# Nanobody variants against a bacterial aldolase

This site on 2,4-dihydroxyhept-2-ene-1,7-dioic acid aldolase, from Alphaproteobacteria, posed a mixed chemical problem. Its largely helical surface set aromatic and aliphatic side chains among histidines, glutamines and charges, so a binder had to cover nonpolar surface without stranding polar groups. All structures and binding effects described here were computed, not measured.

Target sequence: MTLTAHVPTGHASRYLQQLCKHWGHKFETDFDAQQGRIALPMGAVRMTAAPEALTVTIEPKGDADVEQFKQVVVAHLDRFAFREGPLTFDWQ

Starting nanobody: EVQLVESGGRLVRTGGSLRLSCAASGFTSSLLSMGWFRQAPGKEREVVAAIYTLDDDTWHADFVKGRFTISRDNAKNTVYLQMNSLKPEDTAVYYCAASKKLSPDPRGPFDYWGQGTQVTVSS

A model of the two together, with the target as the first chain:
């Protein structure tokens, strides 16, 4: 099962790269300025950056706590977004 | 239920070092953050340091930066506070805290609290 959030921001590529660099020290990560993926213990994170939005997809493993997985991603991205304030995550 | 038990508090001289431990038990696999707080007599409880359990990302209050370091042992559900260059102003009861929720603000809120361990720094 996958869940996707559309995140409006003019800084999508910057946040994508910051998150991948941050987690790349500990977790398997592959990214460029527009696409990123990170293998977390609770599941996969994939991101696509567009000029006006960041798209975030999570693929929780089996019995992972989905709400906690969302919180982990939200909290880390919000820390990078300190200048524009908390981001809006519309999870589908 | 999650239980937190602090240990390691004692009397130390100014300039000394001390390591506090907090052992978590119960349904600990769902904890997303842990932290250390302190409260001196007549003062409000204040956050000292916090750690995210997934990536061990840490935060430290400015008044302890360079002197205190939070860390944890994932295998044992234990968080530590290494306290160096201790000052009499560090005298307080130190509390371990934990949460099943994650906030961008490292100060909390926290859902679970230990009973505290006394640290006393003498002149």
């Amino acid at each position: 099962m996958t869940l996707t959030a559309h995140v409006p921001t003019g800084h999508a590529s910057r946040y994508l790269q910051q998150l991948c660099k941050h987690w790349g020290h500990k977790f398997e990560t592959d990214f460029d300025a527009q696409q990123g993926r990170i293998a977390l213990p609770m599941g996969a994170v994939r991101m696509t950056a567009a000029p006006e939005a960041l798209t975030v997809t999570i693929e929780p493993k089996g019995d992972a706590d989905v709400e906690q997985f969302k919180q982990v991603v939200v909290a880390h991205l919000d820390r990078f977004a300190f200048r524009e304030g908390p981001l809006t995550f519309d999870w589908q | 239920e999650v239980q937190l038990v602090e240990s390691g508090g004692r009397l130390v001289r100014t300039g000394g070092s001390l390591r506090l431990s907090c052992a978590a038990s119960g349904f600990t696999s769902s904890l997303l953050s842990m932290g250390w707080f302190r409260q001196a007599p007549g003062k409000e409880r204040e956050v000292v340091a916090a750690i995210y359990t997934l990536d061990d990302d840490t935060w430290h209050a400015d008044f302890v930066k360079g002197r205190f370091t939070i860390s944890r042992d994932n295998a044992k559900n234990t968080v530590y506070l290494q306290m160096n260059s201790l000052k009499p102003e560090d005298t307080a009861v130190y509390y371990c805290a934990a949460s099943k929720k994650l906030s961008p603000d490292p100060r909390g809120p926290f859902d679970y609290w230990g009973q505290g361990t006394q640290v006393t720094v003498s002149s």

Numbering is sequential along each chain and follows no antibody scheme. Every edit was made to the binder, and each variant was built on and compared with the best design so far.

1. The edit leucine 32 to asparagine replaced a CDR1 side chain that rested against target Gln68. Under this edit, predicted binding was worse, and leucine stayed. The complex could not be modelled reliably, but a polar amide may have been a poor substitute for nonpolar contact.

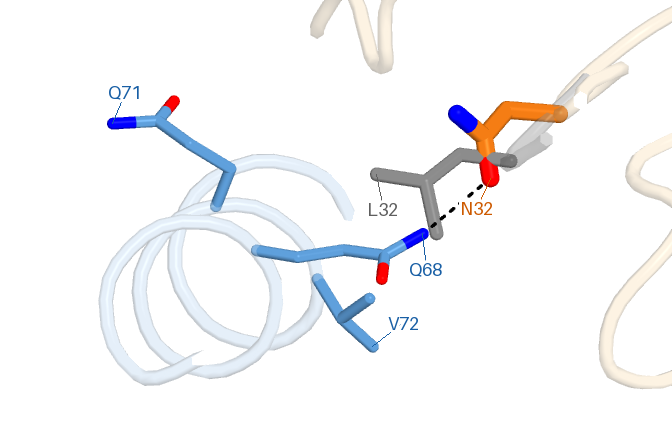
Leucine 32 to asparagine, with the old side chain gray, the new one orange, and target Gln68, Gln71 and Val72 blue. Each close-up shows one of several predicted models, with close polar atoms joined by dashes; the description keeps to bonds found in a majority of the models.

2. Serine 30 to phenylalanine enlarged a CDR1 residue whose backbone hydrogen-bonded to target Gln68. Predicted affinity went up, and the edit was kept. Phe30 preserved that bond and reached target Pro41 and Met42, plausibly helping by covering nonpolar surface. Binder Ser29 also met target Asp65, while binder Tyr52 loosened from target His76 and Arg79, and binder Asp55 lost its hydrogen bond to target Trp23.

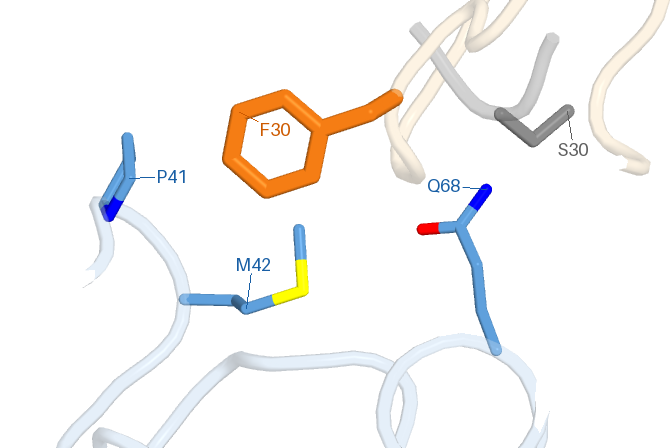
Serine 30 to phenylalanine, with target Pro41, Met42 and Gln68.

3. Proline 104 to alanine altered a CDR3 residue that by then had no consistent target contact. Modelled binding dropped sharply, and proline stayed. No dependable arrangement emerged, and direct contacts did not explain the loss.

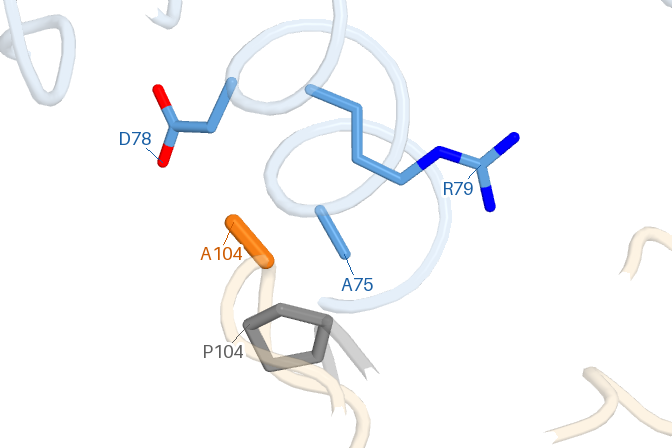
Proline 104 to alanine, with target Ala75, Asp78 and Arg79.

4. Tyrosine 52 to valine removed a CDR2 ring that only grazed target Arg79. Binding was predicted to be worse, so the edit was set aside. Val52 brushed target His76, and binder Asp55 gained hydrogen bonds to target Trp23 and His76, but binder Ser29 and Phe30 left target Asp65, Pro41 and Met42. This exchange offered no clear cause.

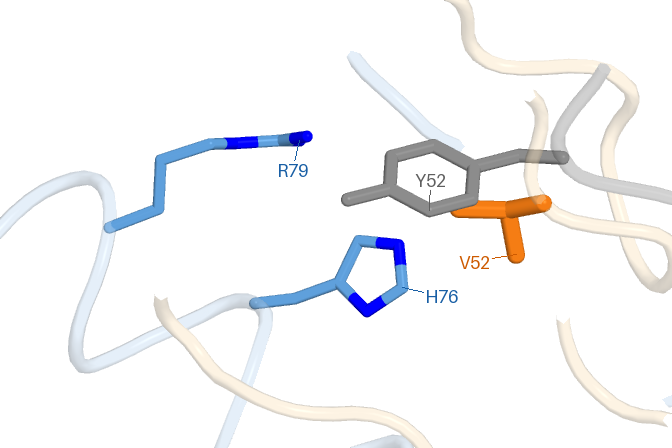
Tyrosine 52 to valine, with target His76 and Arg79.

5. Leucine 32 to glutamine changed a side chain now lying against target Gln68 and Val72. Computed affinity went down steeply, and leucine was retained. The variant could not be placed reliably. Since both the shorter and longer amides fared poorly, polarity seemed a likelier problem than reach.

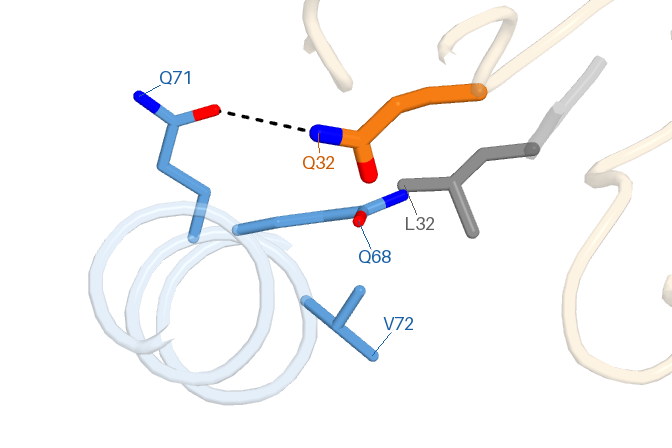
Leucine 32 to glutamine, with target Gln68, Gln71 and Val72.

6. This variant combined phenylalanine 30 to serine, leucine 54 to isoleucine and leucine 102 to alanine. Phe30 and CDR2 Leu54 had shared target Pro41 and Met42, Leu54 had also met target Val72, and CDR3 Leu102 had covered target Val72 and Ala75. Predicted binding dropped greatly, and nothing was kept. The structure was uncertain; reduced nonpolar contact was plausible, but no single edit could be blamed.

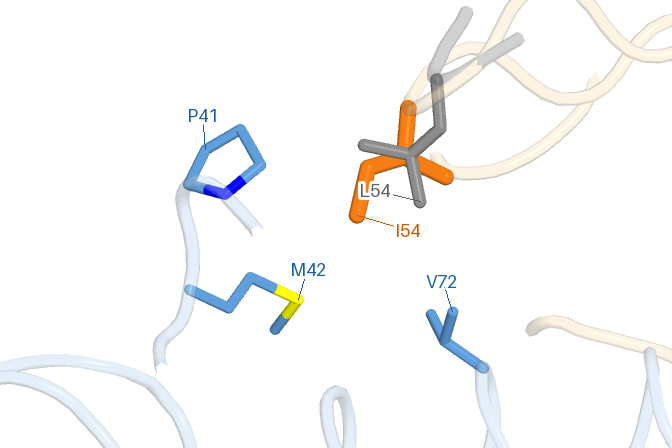
Leucine 54 to isoleucine, with target Pro41, Met42 and Val72.

7. Leucine 102 to alanine alone shortened the residue that covered target Val72 and Ala75 and made a backbone hydrogen bond to target Gln71. Modelled binding was far worse, and leucine stayed. No trustworthy complex resulted. Alanine can make the same backbone bond, so the missing hydrophobic bulk probably mattered.

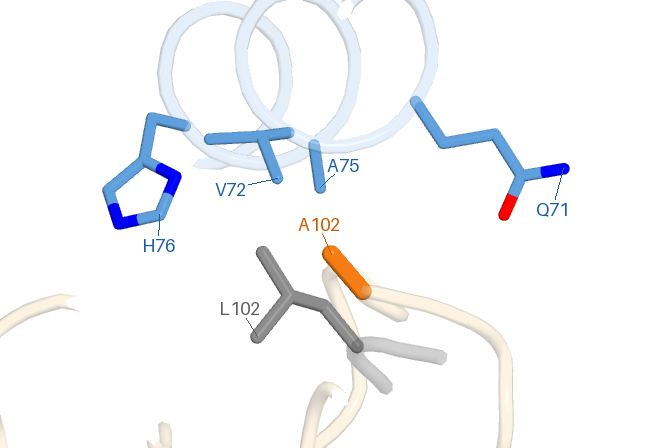
Leucine 102 to alanine, with target Gln71, Val72, Ala75 and His76.

8. Serine 29 to tyrosine came with leucine 32 to serine and leucine 102 to serine. Ser29 had touched target Asp65, and both leucines had met target Val72. Expected affinity went down sharply, and the set was discarded. The placement was unresolved. Losing the leucines may have sufficed, leaving the tyrosine's effect unknown.

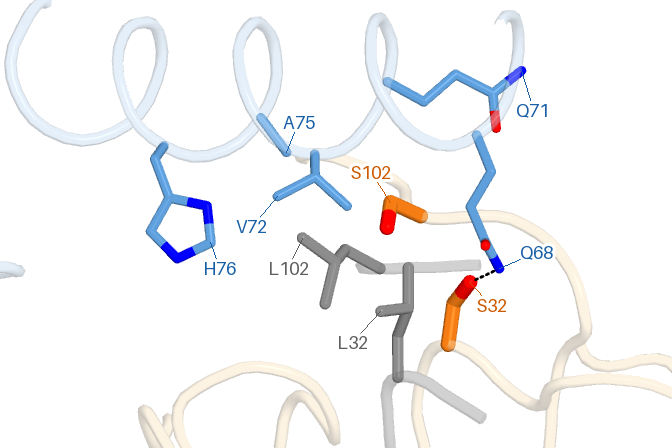
Leucine 102 to serine and leucine 32 to serine, with target Gln68, Val72 and Ala75.

9. Lysine 101 to asparagine removed a CDR3 charge from a residue that only skimmed target Gln71. Computed binding dropped steeply, so lysine remained. There was no reliable model, and so faint a contact did not account for the result.

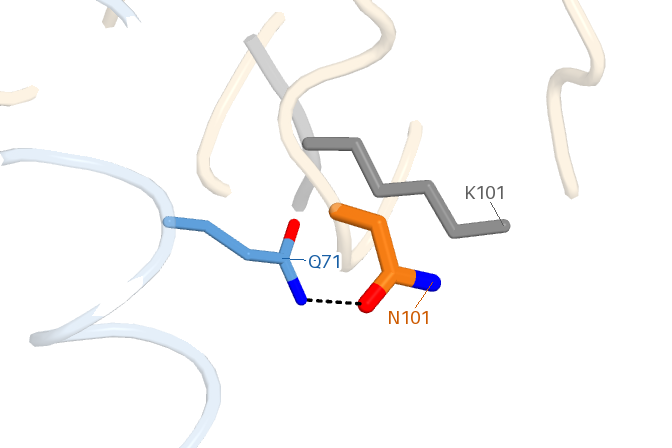
Lysine 101 to asparagine, with target Gln71.

10. Tyrosine 52 to valine, proline 104 to alanine and proline 106 to methionine were made together. Tyr52 had grazed target Arg79, and neither proline had a lasting contact. Predicted binding was better, and all were carried forward. Ala104 settled against target Asp78, while Val52 and Met106 lightly touched target His76 and Arg79, respectively. Binder Leu54 reached target Leu40 and binder Asp55 regained target Trp23, although binder Ser29 and Phe30 lost their packing. The valine and alanine had each been unfavorable alone, suggesting dependence on context; methionine's contribution was not isolated.

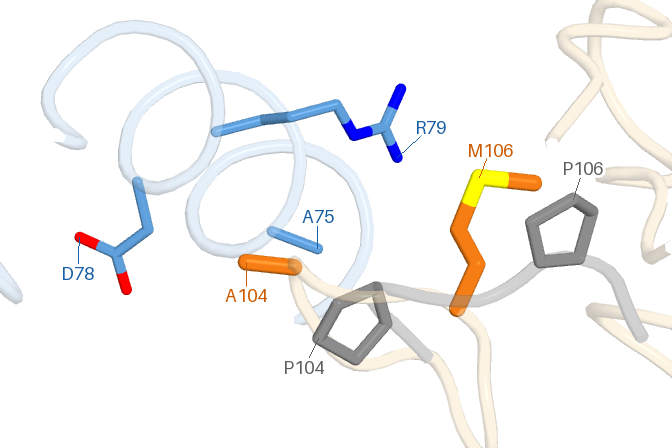
Proline 104 to alanine and proline 106 to methionine, with target Ala75, Asp78 and Arg79.

11. Leucine 32 to threonine accompanied aspartate 55 to threonine and aspartate 57 to histidine. Leu32 had contacted target Gln68 and Val72. In CDR2, Asp55 had hydrogen-bonded to target His22, Trp23 and His76, while Asp57 had touched target His22 and paired with target Arg79. Modelled affinity went down greatly, and none was adopted. With no credible structure, lost packing could not be separated from lost polar bonds.

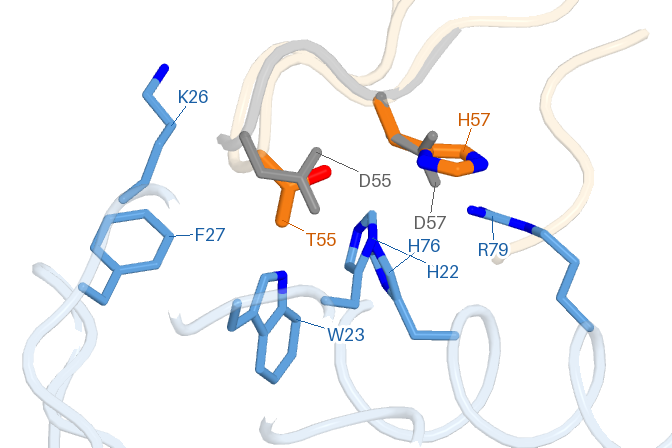
Aspartate 55 to threonine and aspartate 57 to histidine, overlaid on the earlier design's pose, with target His22, Trp23, His76 and Arg79.

12. Aspartate 55 to asparagine neutralized the hydrogen-bond partner of target His22, Trp23 and His76. Expected binding dropped sharply, and aspartate stayed. The new contacts could not be established. Asparagine is similar in size but trades an accepting oxygen for a donor group, so these target rings probably favored a charged carboxylate.

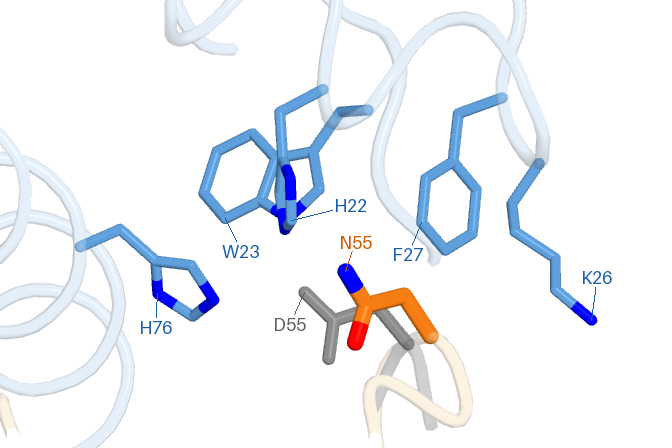
Aspartate 55 to asparagine, with target His22, Trp23 and His76.

13. Phenylalanine 30 to serine, leucine 102 to alanine and methionine 106 to arginine were combined. Phe30 and Leu102 had made backbone bonds to target Gln68 and Gln71, respectively, Leu102 had covered target Ala75, and Met106 had brushed target Arg79. Computed binding was far worse, and nothing carried over. The geometry was uncertain. Shortening Leu102 had already been costly alone, so repulsion between the arginines remained only a possibility.

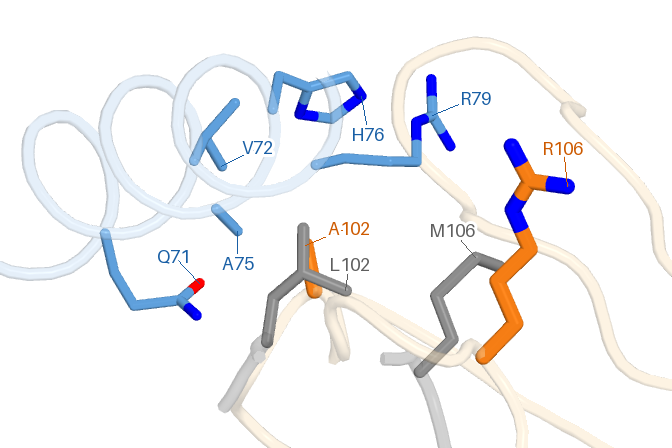
Leucine 102 to alanine and methionine 106 to arginine, with target Gln71, Ala75 and Arg79.

14. Valine 52 to glutamate joined aspartate 56 to glutamine and serine 103 to lysine. Asp56 had formed a salt bridge with target Lys26, while Val52 and Ser103 had skimmed target His76 and Ala75, respectively. Predicted affinity went down steeply, and the edits were dropped. No convincing complex emerged; either the new charges or the removal of the bridging charge could have contributed.

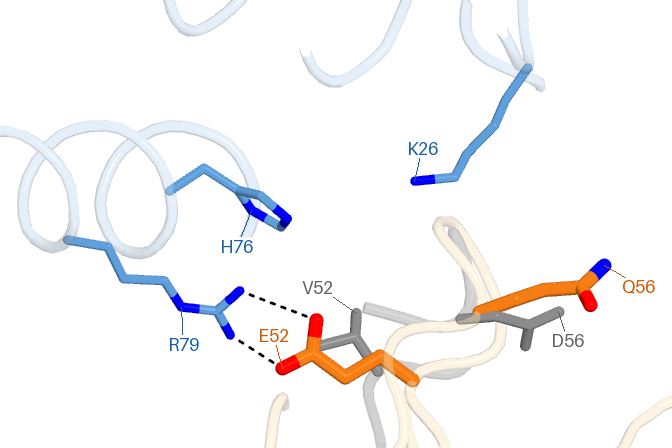
Valine 52 to glutamate and aspartate 56 to glutamine, with target Lys26, His76 and Arg79.

15. Aspartate 57 to tryptophan replaced the residue that touched target His22 and formed a salt bridge with target Arg79. Modelled binding rose greatly, making this the best design so far. Trp57 lay against target His22, His76, Arg79 and Phe80. Backbone hydrogen bonds appeared from binder Leu54 to target Lys26 and binder Thr58 to target Arg79. Binder Asp55 also pressed against target His76, while binder Asp56 lost its salt bridge. The broad indole probably suited these rings and the flat arginine group better than a small acid did.

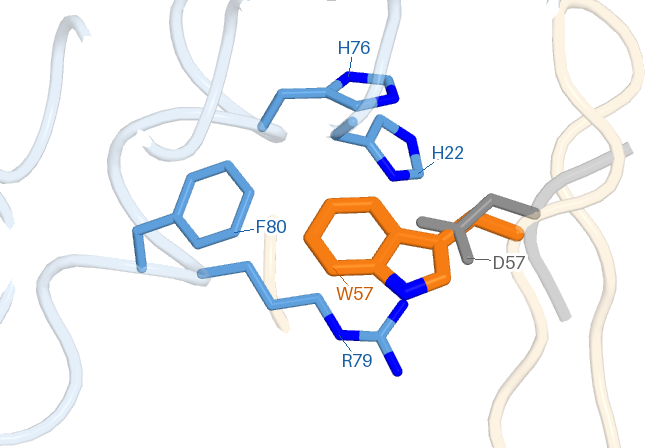
Aspartate 57 to tryptophan, with target His22, His76, Arg79 and Phe80.

16. Tryptophan 57 to tyrosine changed the ring lying against target His22, His76, Arg79 and Phe80. Predicted binding was far worse, and tryptophan stayed. Tyr57 kept only target His22 and Arg79. Binder Thr58 lost its backbone bond and binder Asp55 its packing with target His76, although binder framework Arg72 no longer sat near the like charge of target Lys26. The smaller ring apparently could not span the patch.

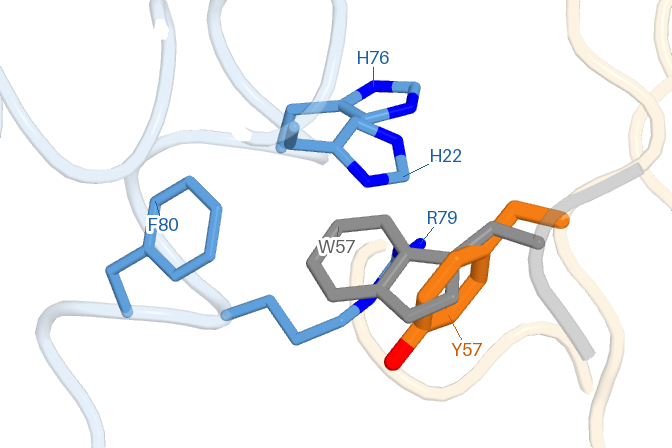
Tryptophan 57 to tyrosine, with target His22, His76, Arg79 and Phe80.

17. Tryptophan 57 to aspartate came with lysine 101 to arginine and alanine 104 to proline. Trp57 had spanned the same patch, Lys101 had grazed target Gln71, and Ala104 had contacted target Ala75, Asp78 and Arg79. Computed affinity went down sharply, and the variant was set aside. Arg101 rested on target Gln71, Pro104 kept alanine's contacts, and the salt bridges of binder Asp56 and Asp57 returned. The backbone bonds gained with tryptophan disappeared. Losing the indole was the likeliest cause, given its isolated effect in variant 15.

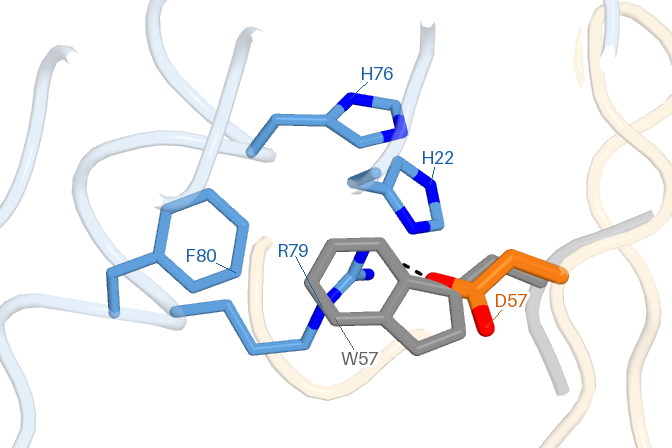
Tryptophan 57 to aspartate, with target His22, His76, Arg79 and Phe80.

Variant 15 was the best overall, with a confidently modelled interface and far better predicted binding than the start. It carried serine 30 to phenylalanine, tyrosine 52 to valine, aspartate 57 to tryptophan, proline 104 to alanine and proline 106 to methionine.

Final nanobody: EVQLVESGGRLVRTGGSLRLSCAASGFTSFLLSMGWFRQAPGKEREVVAAIVTLDDWTWHADFVKGRFTISRDNAKNTVYLQMNSLKPEDTAVYYCAASKKLSADMRGPFDYWGQGTQVTVSS

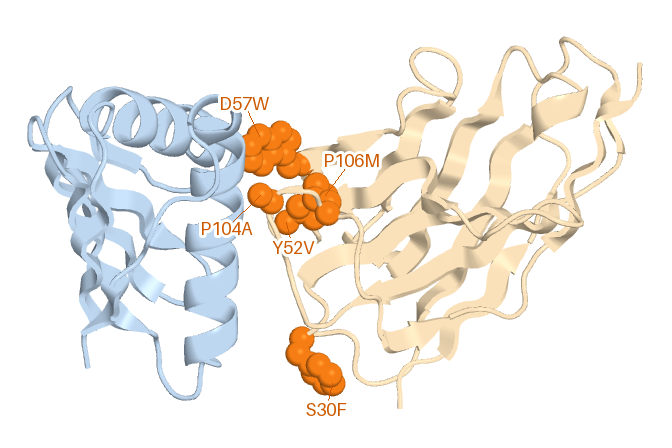
The final complex, with the target pale blue, the binder pale orange, and side chains that differ from the start as orange spheres.

The predictions favored a binder with tryptophan at 57, spanning target His22, His76, Arg79 and Phe80, and aspartate at 55, bonding to target His22, Trp23 and His76. They also favored leucines at binder positions 32 and 102, along the target helix from Gln68 to Ala75. Binder Leu54 covered target Trp23, Phe27, Leu40, Pro41 and Met42, suggesting a need for nonpolar bulk, though it was never edited alone. Backbone hydrogen bonds to target Lys26, Gln68, Gln71 and Arg79 completed the interface.

On the binder, Phe30 was favored when introduced, although its ring contacts did not persist, and Val52, Ala104 and Met106 were supported only as a set. The predictions argued against polar side chains at 32, a shortened one at 102, asparagine at 55 or 101, and trading the indole at 57 for a smaller ring or a salt bridge.